Interviewer: What is the target, and where does the binder sit?

Designer: It is an SCP2 domain-containing protein from Chloroflexota, possibly just one domain of it. The site is mostly helical, with a loop alongside, and mixes hydrophobic and charged side chains. All the structures and binding effects we discuss are computed predictions, not measurements.

Interviewer: The target sequence is MATREELREALADYVKRGQANERVRRTLKNWNCVMHLQAEDVPGASFTMTITDGELGEIQDGLVGDAADLIIRGNSEDLANIFWGDENPASNYMQGAIKVQGSQDDVMRLDAMAMFIFLDR

The starting binder, a 71-residue minibinder, is MSKEFLKFLKSFLEELKKYRGEFPVLDEYFEAIEELLEKNPGTDDEKVEKEYEFLYFFFLFHLSFFQKKLQ

Backbone model:
């Protein structure tokens, strides 16, 4: 189990690596998305990240806004392992450990971002 | 990477090359797989093989959505 602060640090590092990756930036170009991330096993471990025209914003604490385009749920350890680049995101997807709700286009961009950040590790 | 998996991966890219240029996100997957092949030619590293496997998985998983959009 990862703590709320460990998860926040992992997510912040993940965003930083995503912004530095040219393939990620090309993939996210012209994309606007509000994401809610929830660690189901840790109270108060919820975050919001807004992507505006392909730019990943700073992580906000809690579930900001009335709704999100992507809702990502999982236990804290699985989420942290993906953010640190310690776990293959396809393995989590196939096992159903991470649940993602959103349109096909948004999910596709999320998955591509996760893959390209993982490969850059 | 086993010779069998490398042969499969090259055949996979050739078979799906008709989708190149149709969807920008899929083009990034093509480029990522090609780049990984250039960096790790002929390796028996299981970690590298696993990286190819999930690129292949994600590509196939999302291809069905693109095919629906073409219809």
């Amino acid at each position: 189990m990862a703590t709320r602060e460990e998860l926040r640090e992992a997510l912040a590092d993940y965003v930083k690596r995503g912004q530095a990756n040219e393939r990620v930036r090309r993939t996210l170009k012209n994309w606007n998305c509000v994401m809610h991330l929830q660690a189901e096993d840790v109270p108060g471990a919820s975050f919001t990240m807004t992507i505006t025209d392909g730019e990943l914003g700073e992580i906000q604490d809690g579930l900001v806004g009335d709704a999100a385009d992507l809702i990502i749920r999982g236990n804290s350890e699985d989420l942290a392992n993906i953010f640190w680049g310690d776990e293959n995101p396809a393995s989590n997807y196939m096992q159903g450990a991470i649940k993602v709700q959103g349109s096909q286009d948004d999910v596709m961009r999320l998955d591509a971002m996760a893959m390209f950040i993982f490969l850059d590790r | 990477m086993s010779k069998e998996f490398l042969k499969f991966l090259k055949s996979f890219l050739e078979e799906l090359k008709k989708y190149r240029g149709e969807f920008p996100v899929l083009d990034e997957y093509f480029e990522a797989i090609e780049e990984l092949l250039e960096k790790n030619p002929g390796t028996d590293d299981e970690k590298v093989e696993k990286e190819y496997e999930f690129l292949y998985f994600f590509f196939l998983f999302h291809l069905s959505f693109f095919q629906k959009k073409l219809q």

How do they meet?

Designer: The binder's second helix offers Glu28, Glu31 and Glu35 to the target's Arg23, with the first two also reaching Arg26. Its third helix lies along the target's Met108, Asp111, Met115 and Leu119. This design is our first template, meaning the best so far, on which each candidate is built and judged.

Interviewer: What happens with Glu51 to Phe and Phe58 to Leu in the binder's third helix?

Designer: Predicted binding is about unchanged, and the template stays. Glu51 originally touches the target's Leu119, while Phe58 rests on its Ala90, Asp111 and Met115. The candidate has no reliable pose, so its new contacts are unknown.

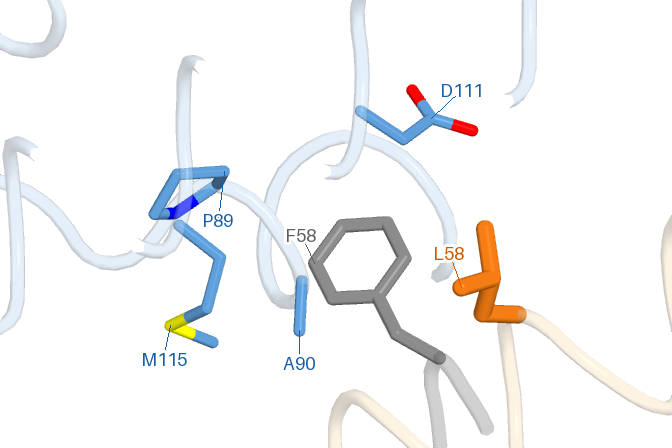
Phe58 to Leu near target Ala90, Asp111 and Met115, with the old side chain gray, the new one orange and target residues blue. Here and below, any dashes link polar atoms that lie close in one sampled model; the description keeps to bonds found in a majority of the models.

Interviewer: And Ala32 to Asp with Phe61 to Trp?

Designer: That is a predicted loss. Ala32 sits against the target's Arg23 and Phe116, while Phe61 has no consistent partner. A charge beside Phe116 could be costly, but the pose is uncertain and neither substitution can be singled out.

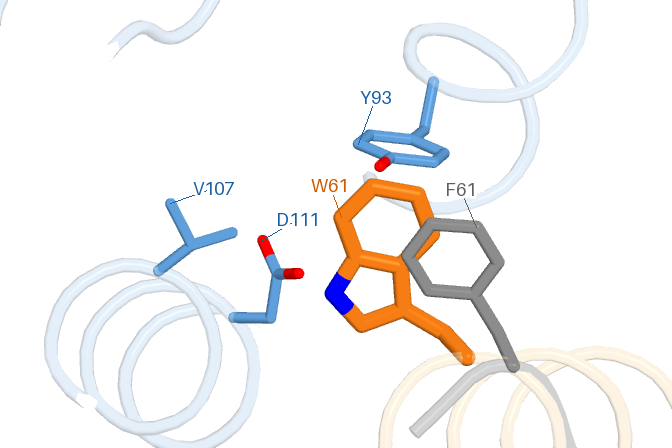
Phe61 to Trp, overlaid on the earlier pose, near target Tyr93, Val107 and Asp111.

Interviewer: What about Glu31 to Arg together with Phe58 to Leu?

Designer: This candidate comes out behind in the prediction, again without a dependable pose. Glu31 forms salt bridges with the target's Arg23 and Arg26, so reversing its charge plausibly turns attraction into repulsion, though the smaller side chain at 58 may contribute.

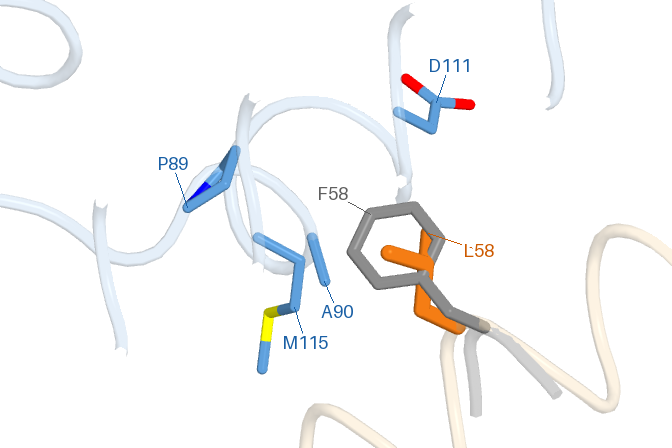
Phe58 to Leu beside target Pro89, Ala90, Asp111 and Met115.

Interviewer: Suppose the second helix takes Glu28 to Gln and Tyr29 to Lys?

Designer: Predicted affinity decreases. Glutamine cannot keep Glu28's salt bridges to the target's arginines, and lysine puts a charge where Tyr29 covers the target's Ala112 and Phe116. Either could matter, and the model cannot place this candidate with confidence.

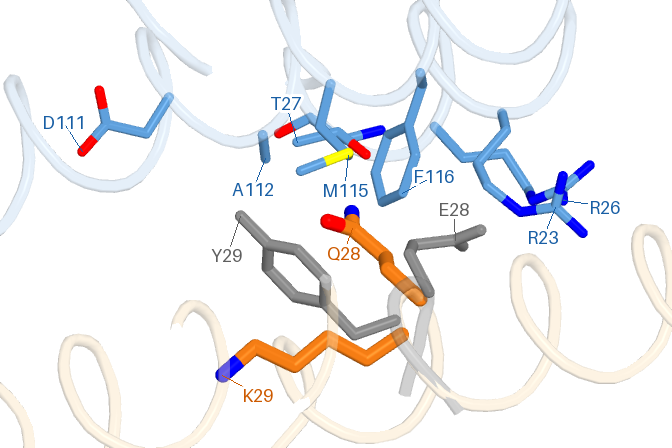
Glu28 to Gln and Tyr29 to Lys, overlaid on the earlier pose, near target Arg23, Arg26, Ala112 and Phe116.

Interviewer: What does Phe61 to Lys do alone?

Designer: It brings a large predicted gain and becomes the template. Where phenylalanine has no steady partner, lysine lies against the target's Ala90 and Gln95 and forms a salt bridge with its Asp111. That charge pairing is the likely reason. The interface also shifts: the binder's Phe57 gains the target's Ser91, while its Tyr29 and Ala32 leave Phe116.

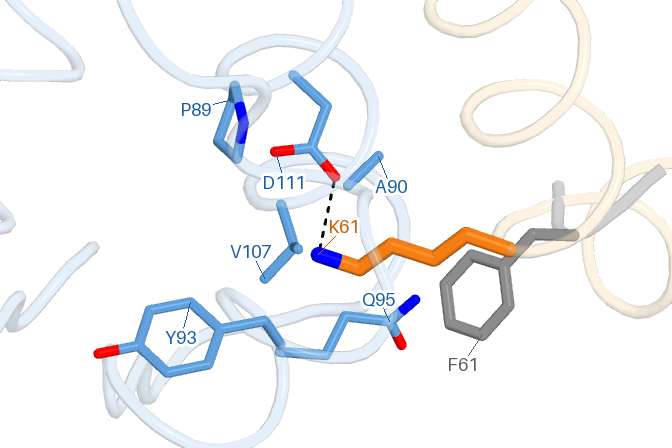
Phe61 to Lys among target Ala90, Gln95 and Asp111.

Interviewer: With Lys61 in place, how does Phe58 to Tyr fare?

Designer: It is predicted to bind much more weakly. Phe58 now nestles among the target's Met108, Asp111, Ala112 and Met115, and tyrosine keeps only Asp111 and Met115. The added hydroxyl probably fits poorly in this largely nonpolar spot.

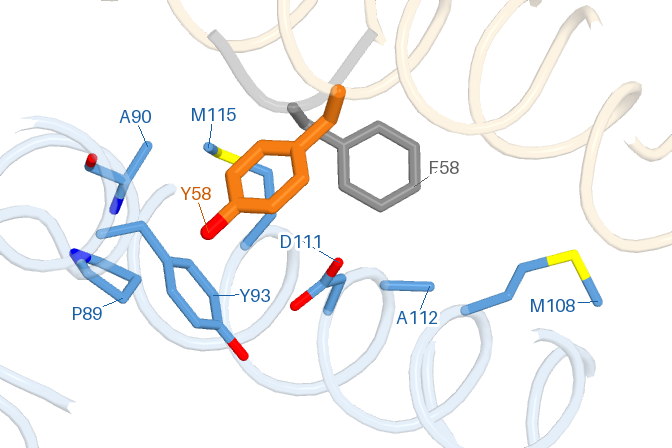
Phe58 to Tyr near target Met108, Asp111, Ala112 and Met115.

Interviewer: One helical turn along, what about His62 to Asp?

Designer: The predicted loss is large. Histidine touches the target's Val107 and Met108 and hydrogen-bonds to its Asp111. Aspartate retains only the Met108 packing and brings a negative charge close to Asp111, so repulsion seems to replace the hydrogen bond.

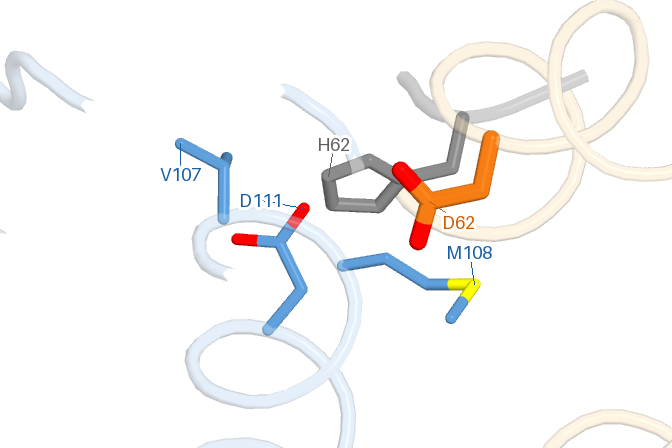
His62 to Asp beside target Val107, Met108 and Asp111.

Interviewer: And Phe23 to Asn, in the loop before the binder's second helix?

Designer: That makes a poorer predicted binder. Phe23 has no lasting contact with the target, and asparagine merely grazes its Met108, so the direct contacts explain little. The ring may support the binder's own fold.

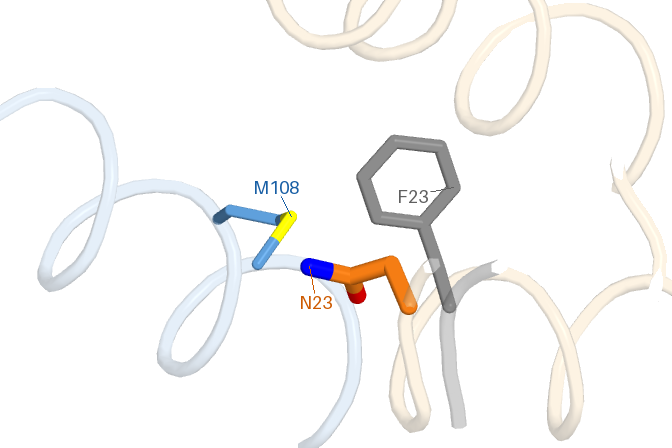
Phe23 to Asn near target Met108.

Interviewer: How about Phe57 to Arg, facing the target's loop?

Designer: The prediction is essentially level, so the template is kept. Phenylalanine rests on the target's Ala90 and Ser91; arginine keeps Ala90 and hydrogen-bonds to Asn92. Trading some packing for a polar contact appears to be an even exchange here.

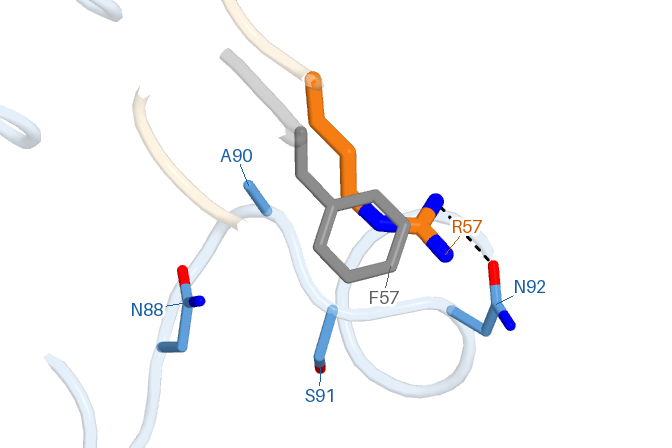
Phe57 to Arg beside target Ala90, Ser91 and Asn92.

Interviewer: What comes of Leu36 to Lys with Phe65 to Tyr?

Designer: Predicted affinity increases greatly, and this becomes the template. Leu36 only brushes the target's Leu119, whereas lysine packs against it, presumably through its long hydrocarbon stem. Tyrosine keeps Phe65's contacts with the target's Gln104 and Asp105, adds Met108, and hydrogen-bonds to Asp105. Both changes look useful, but their shares cannot be separated.

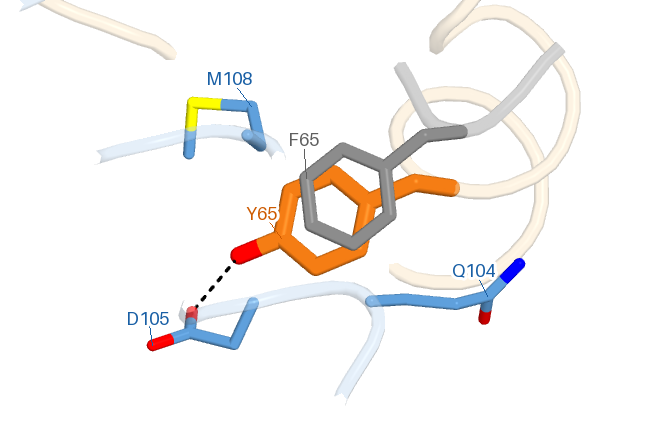
Phe65 to Tyr with target Gln104, Asp105 and Met108.

Interviewer: From there, what about Glu51 to Met and Phe54 to Val?

Designer: The pair comes out behind in the prediction. Methionine makes fuller contact with the target's Leu119 than glutamate does, but valine gives up Phe54's hold on the target's Asn88, Ala90 and Ser91 and touches Met115 instead. Losing that loop contact may outweigh the added packing.

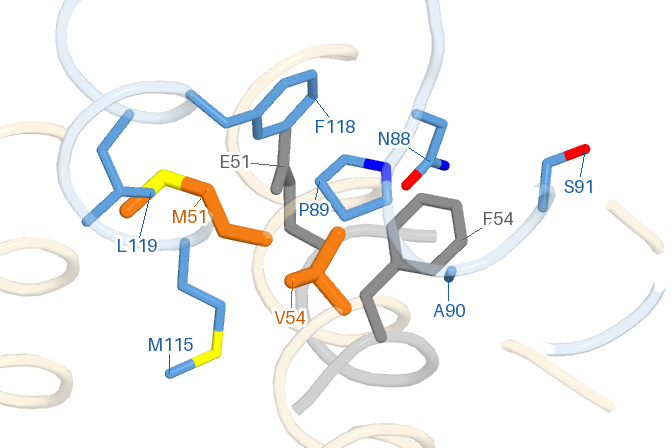
Phe54 to Val and Glu51 to Met near target Asn88, Ala90, Ser91, Met115 and Leu119.

Interviewer: What if Phe58 to Tyr and His62 to Asp are combined?

Designer: Together they give a large predicted loss. Tyrosine finds a hydrogen bond to the backbone of the target's Ala90 but leaves its Met108 and Ala112. Aspartate again crowds the target's Asp111 with like charge. The new bond apparently cannot compensate.

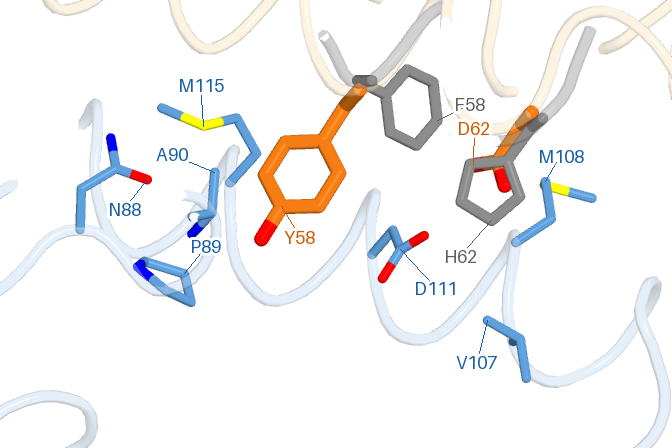
Phe58 to Tyr and His62 to Asp around target Ala90, Met108, Asp111 and Met115.

Interviewer: And Pro24 to Ile alongside His62 to Asp?

Designer: This is a far poorer predicted binder. Pro24 skims the target's Thr27, and isoleucine finds no regular partner. Asp62 loses histidine's hydrogen bond to the target's Asp111, which is the likelier cause given its earlier effect alone.

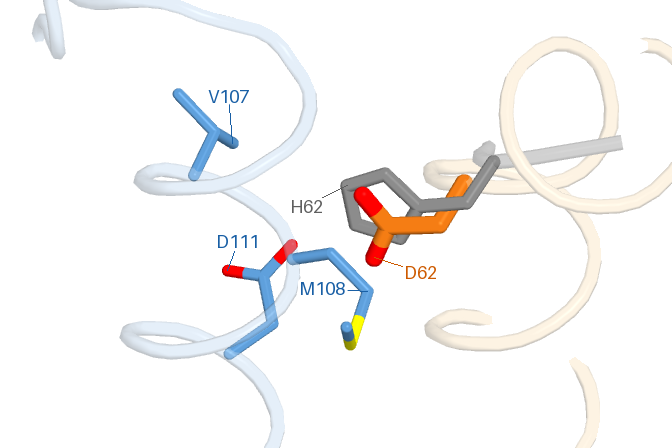
His62 to Asp facing target Val107, Met108 and Asp111.

Interviewer: How does Phe54 to Val do with Lys69 to Tyr?

Designer: Predicted affinity decreases sharply. Valine again abandons the target's loop, this time for its Met115 and Phe118. Neither lysine nor tyrosine at 69 holds a steady contact with the target. Suspicion falls on position 54, although that substitution never appears alone.

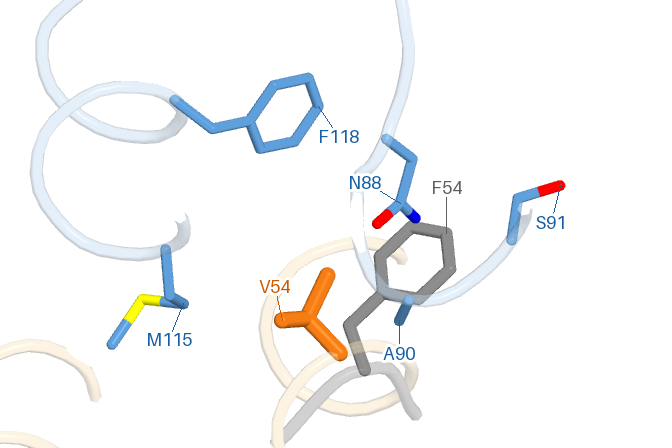
Phe54 to Val near target Asn88, Ala90, Ser91, Met115 and Phe118.

Interviewer: What does His62 to Asp do by itself on this template?

Designer: It falls far behind in the prediction. The same like-charge pairing with the target's Asp111 appears, and the binder's Phe58 also slips off the target's Met108 and Ala112. The disturbance seems to spread to neighboring packing.

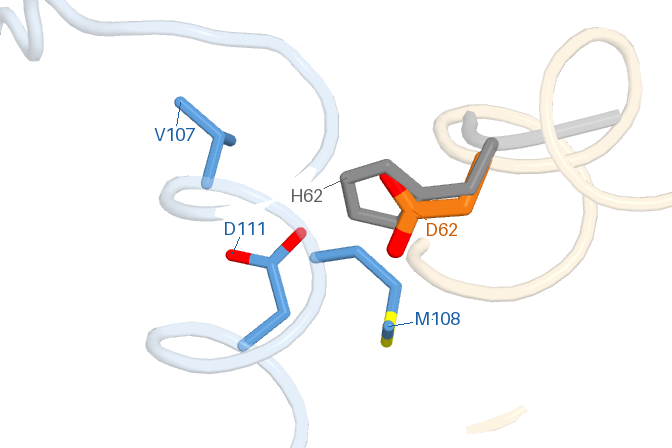
His62 to Asp with target Val107, Met108 and Asp111.

Interviewer: What about Ala32 to Leu and Phe66 to Leu?

Designer: That candidate is predicted to bind far more weakly. Ala32 touches just the target's Arg23, while leucine also reaches Phe116, Leu119 and Asp120. Yet Leu66 scarcely meets the target's Met108, which Phe66 covers, and the binder's Val25 loses Met108 too. Extra bulk at 32 may displace the helix, or the missing ring may be responsible.

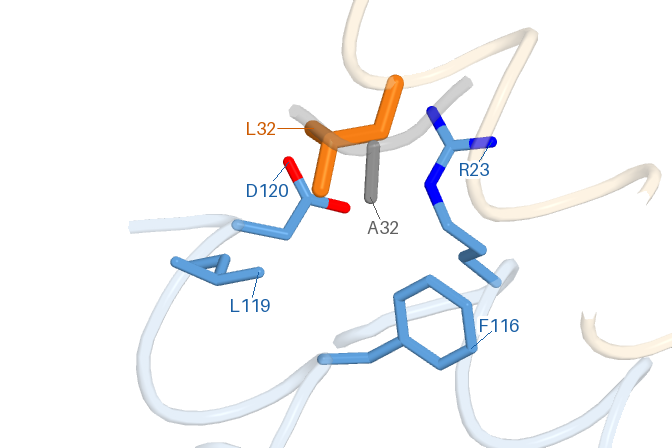
Ala32 to Leu among target Arg23, Phe116, Leu119 and Asp120.

Interviewer: And Leu55 to Met in the third helix?

Designer: It is a predicted loss. Leu55 has no stable target contact in this template, whereas methionine reaches the target's Met115 and Leu119. The binder's Tyr29 loses Leu119, perhaps through competition, but the contacts do not clearly account for the result.

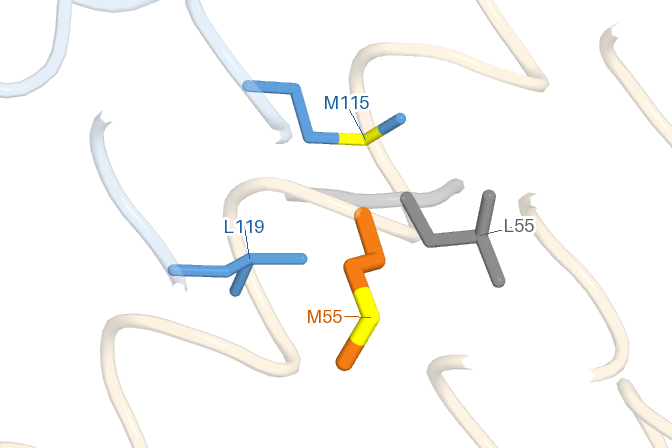
Leu55 to Met beside target Met115 and Leu119.

Interviewer: Which design is best overall?

Designer: The one carrying Leu36 to Lys, Phe61 to Lys and Phe65 to Tyr. It is predicted to bind far more tightly than the start, with a confidently modelled interface.

Its sequence is MSKEFLKFLKSFLEELKKYRGEFPVLDEYFEAIEEKLEKNPGTDDEKVEKEYEFLYFFFLKHLSYFQKKLQ

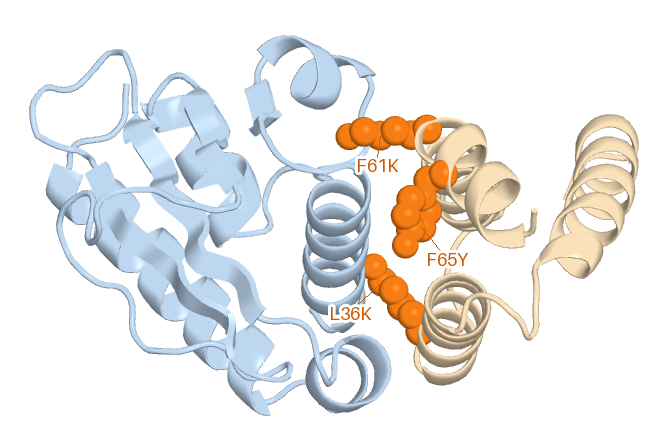
The final complex, with the target pale blue, the binder pale orange and the side chains that differ from the start as orange spheres.

Interviewer: So what does this target want from a binder?

Designer: The predictions favor complementary partners for the target's Asp111: a positive lysine at binder position 61 and a hydrogen-bonding histidine at 62. They favor phenylalanine at 58 against the target's Met108 and Ala112. With less certainty, since these change only in pairs, they favor phenylalanine at 54 on the target's loop and at 66 on its Met108, tyrosine at 65 for its Asp105, lysine at 36 against its Leu119, a small residue at 32, and acids at 28 and 31 facing its arginines.

They argue most strongly against a negative charge at 62 or a hydroxyl on the ring at 58. Added contacts alone do not ensure a predicted gain, and even the binder's Phe23, with no steady target contact, appears worth keeping.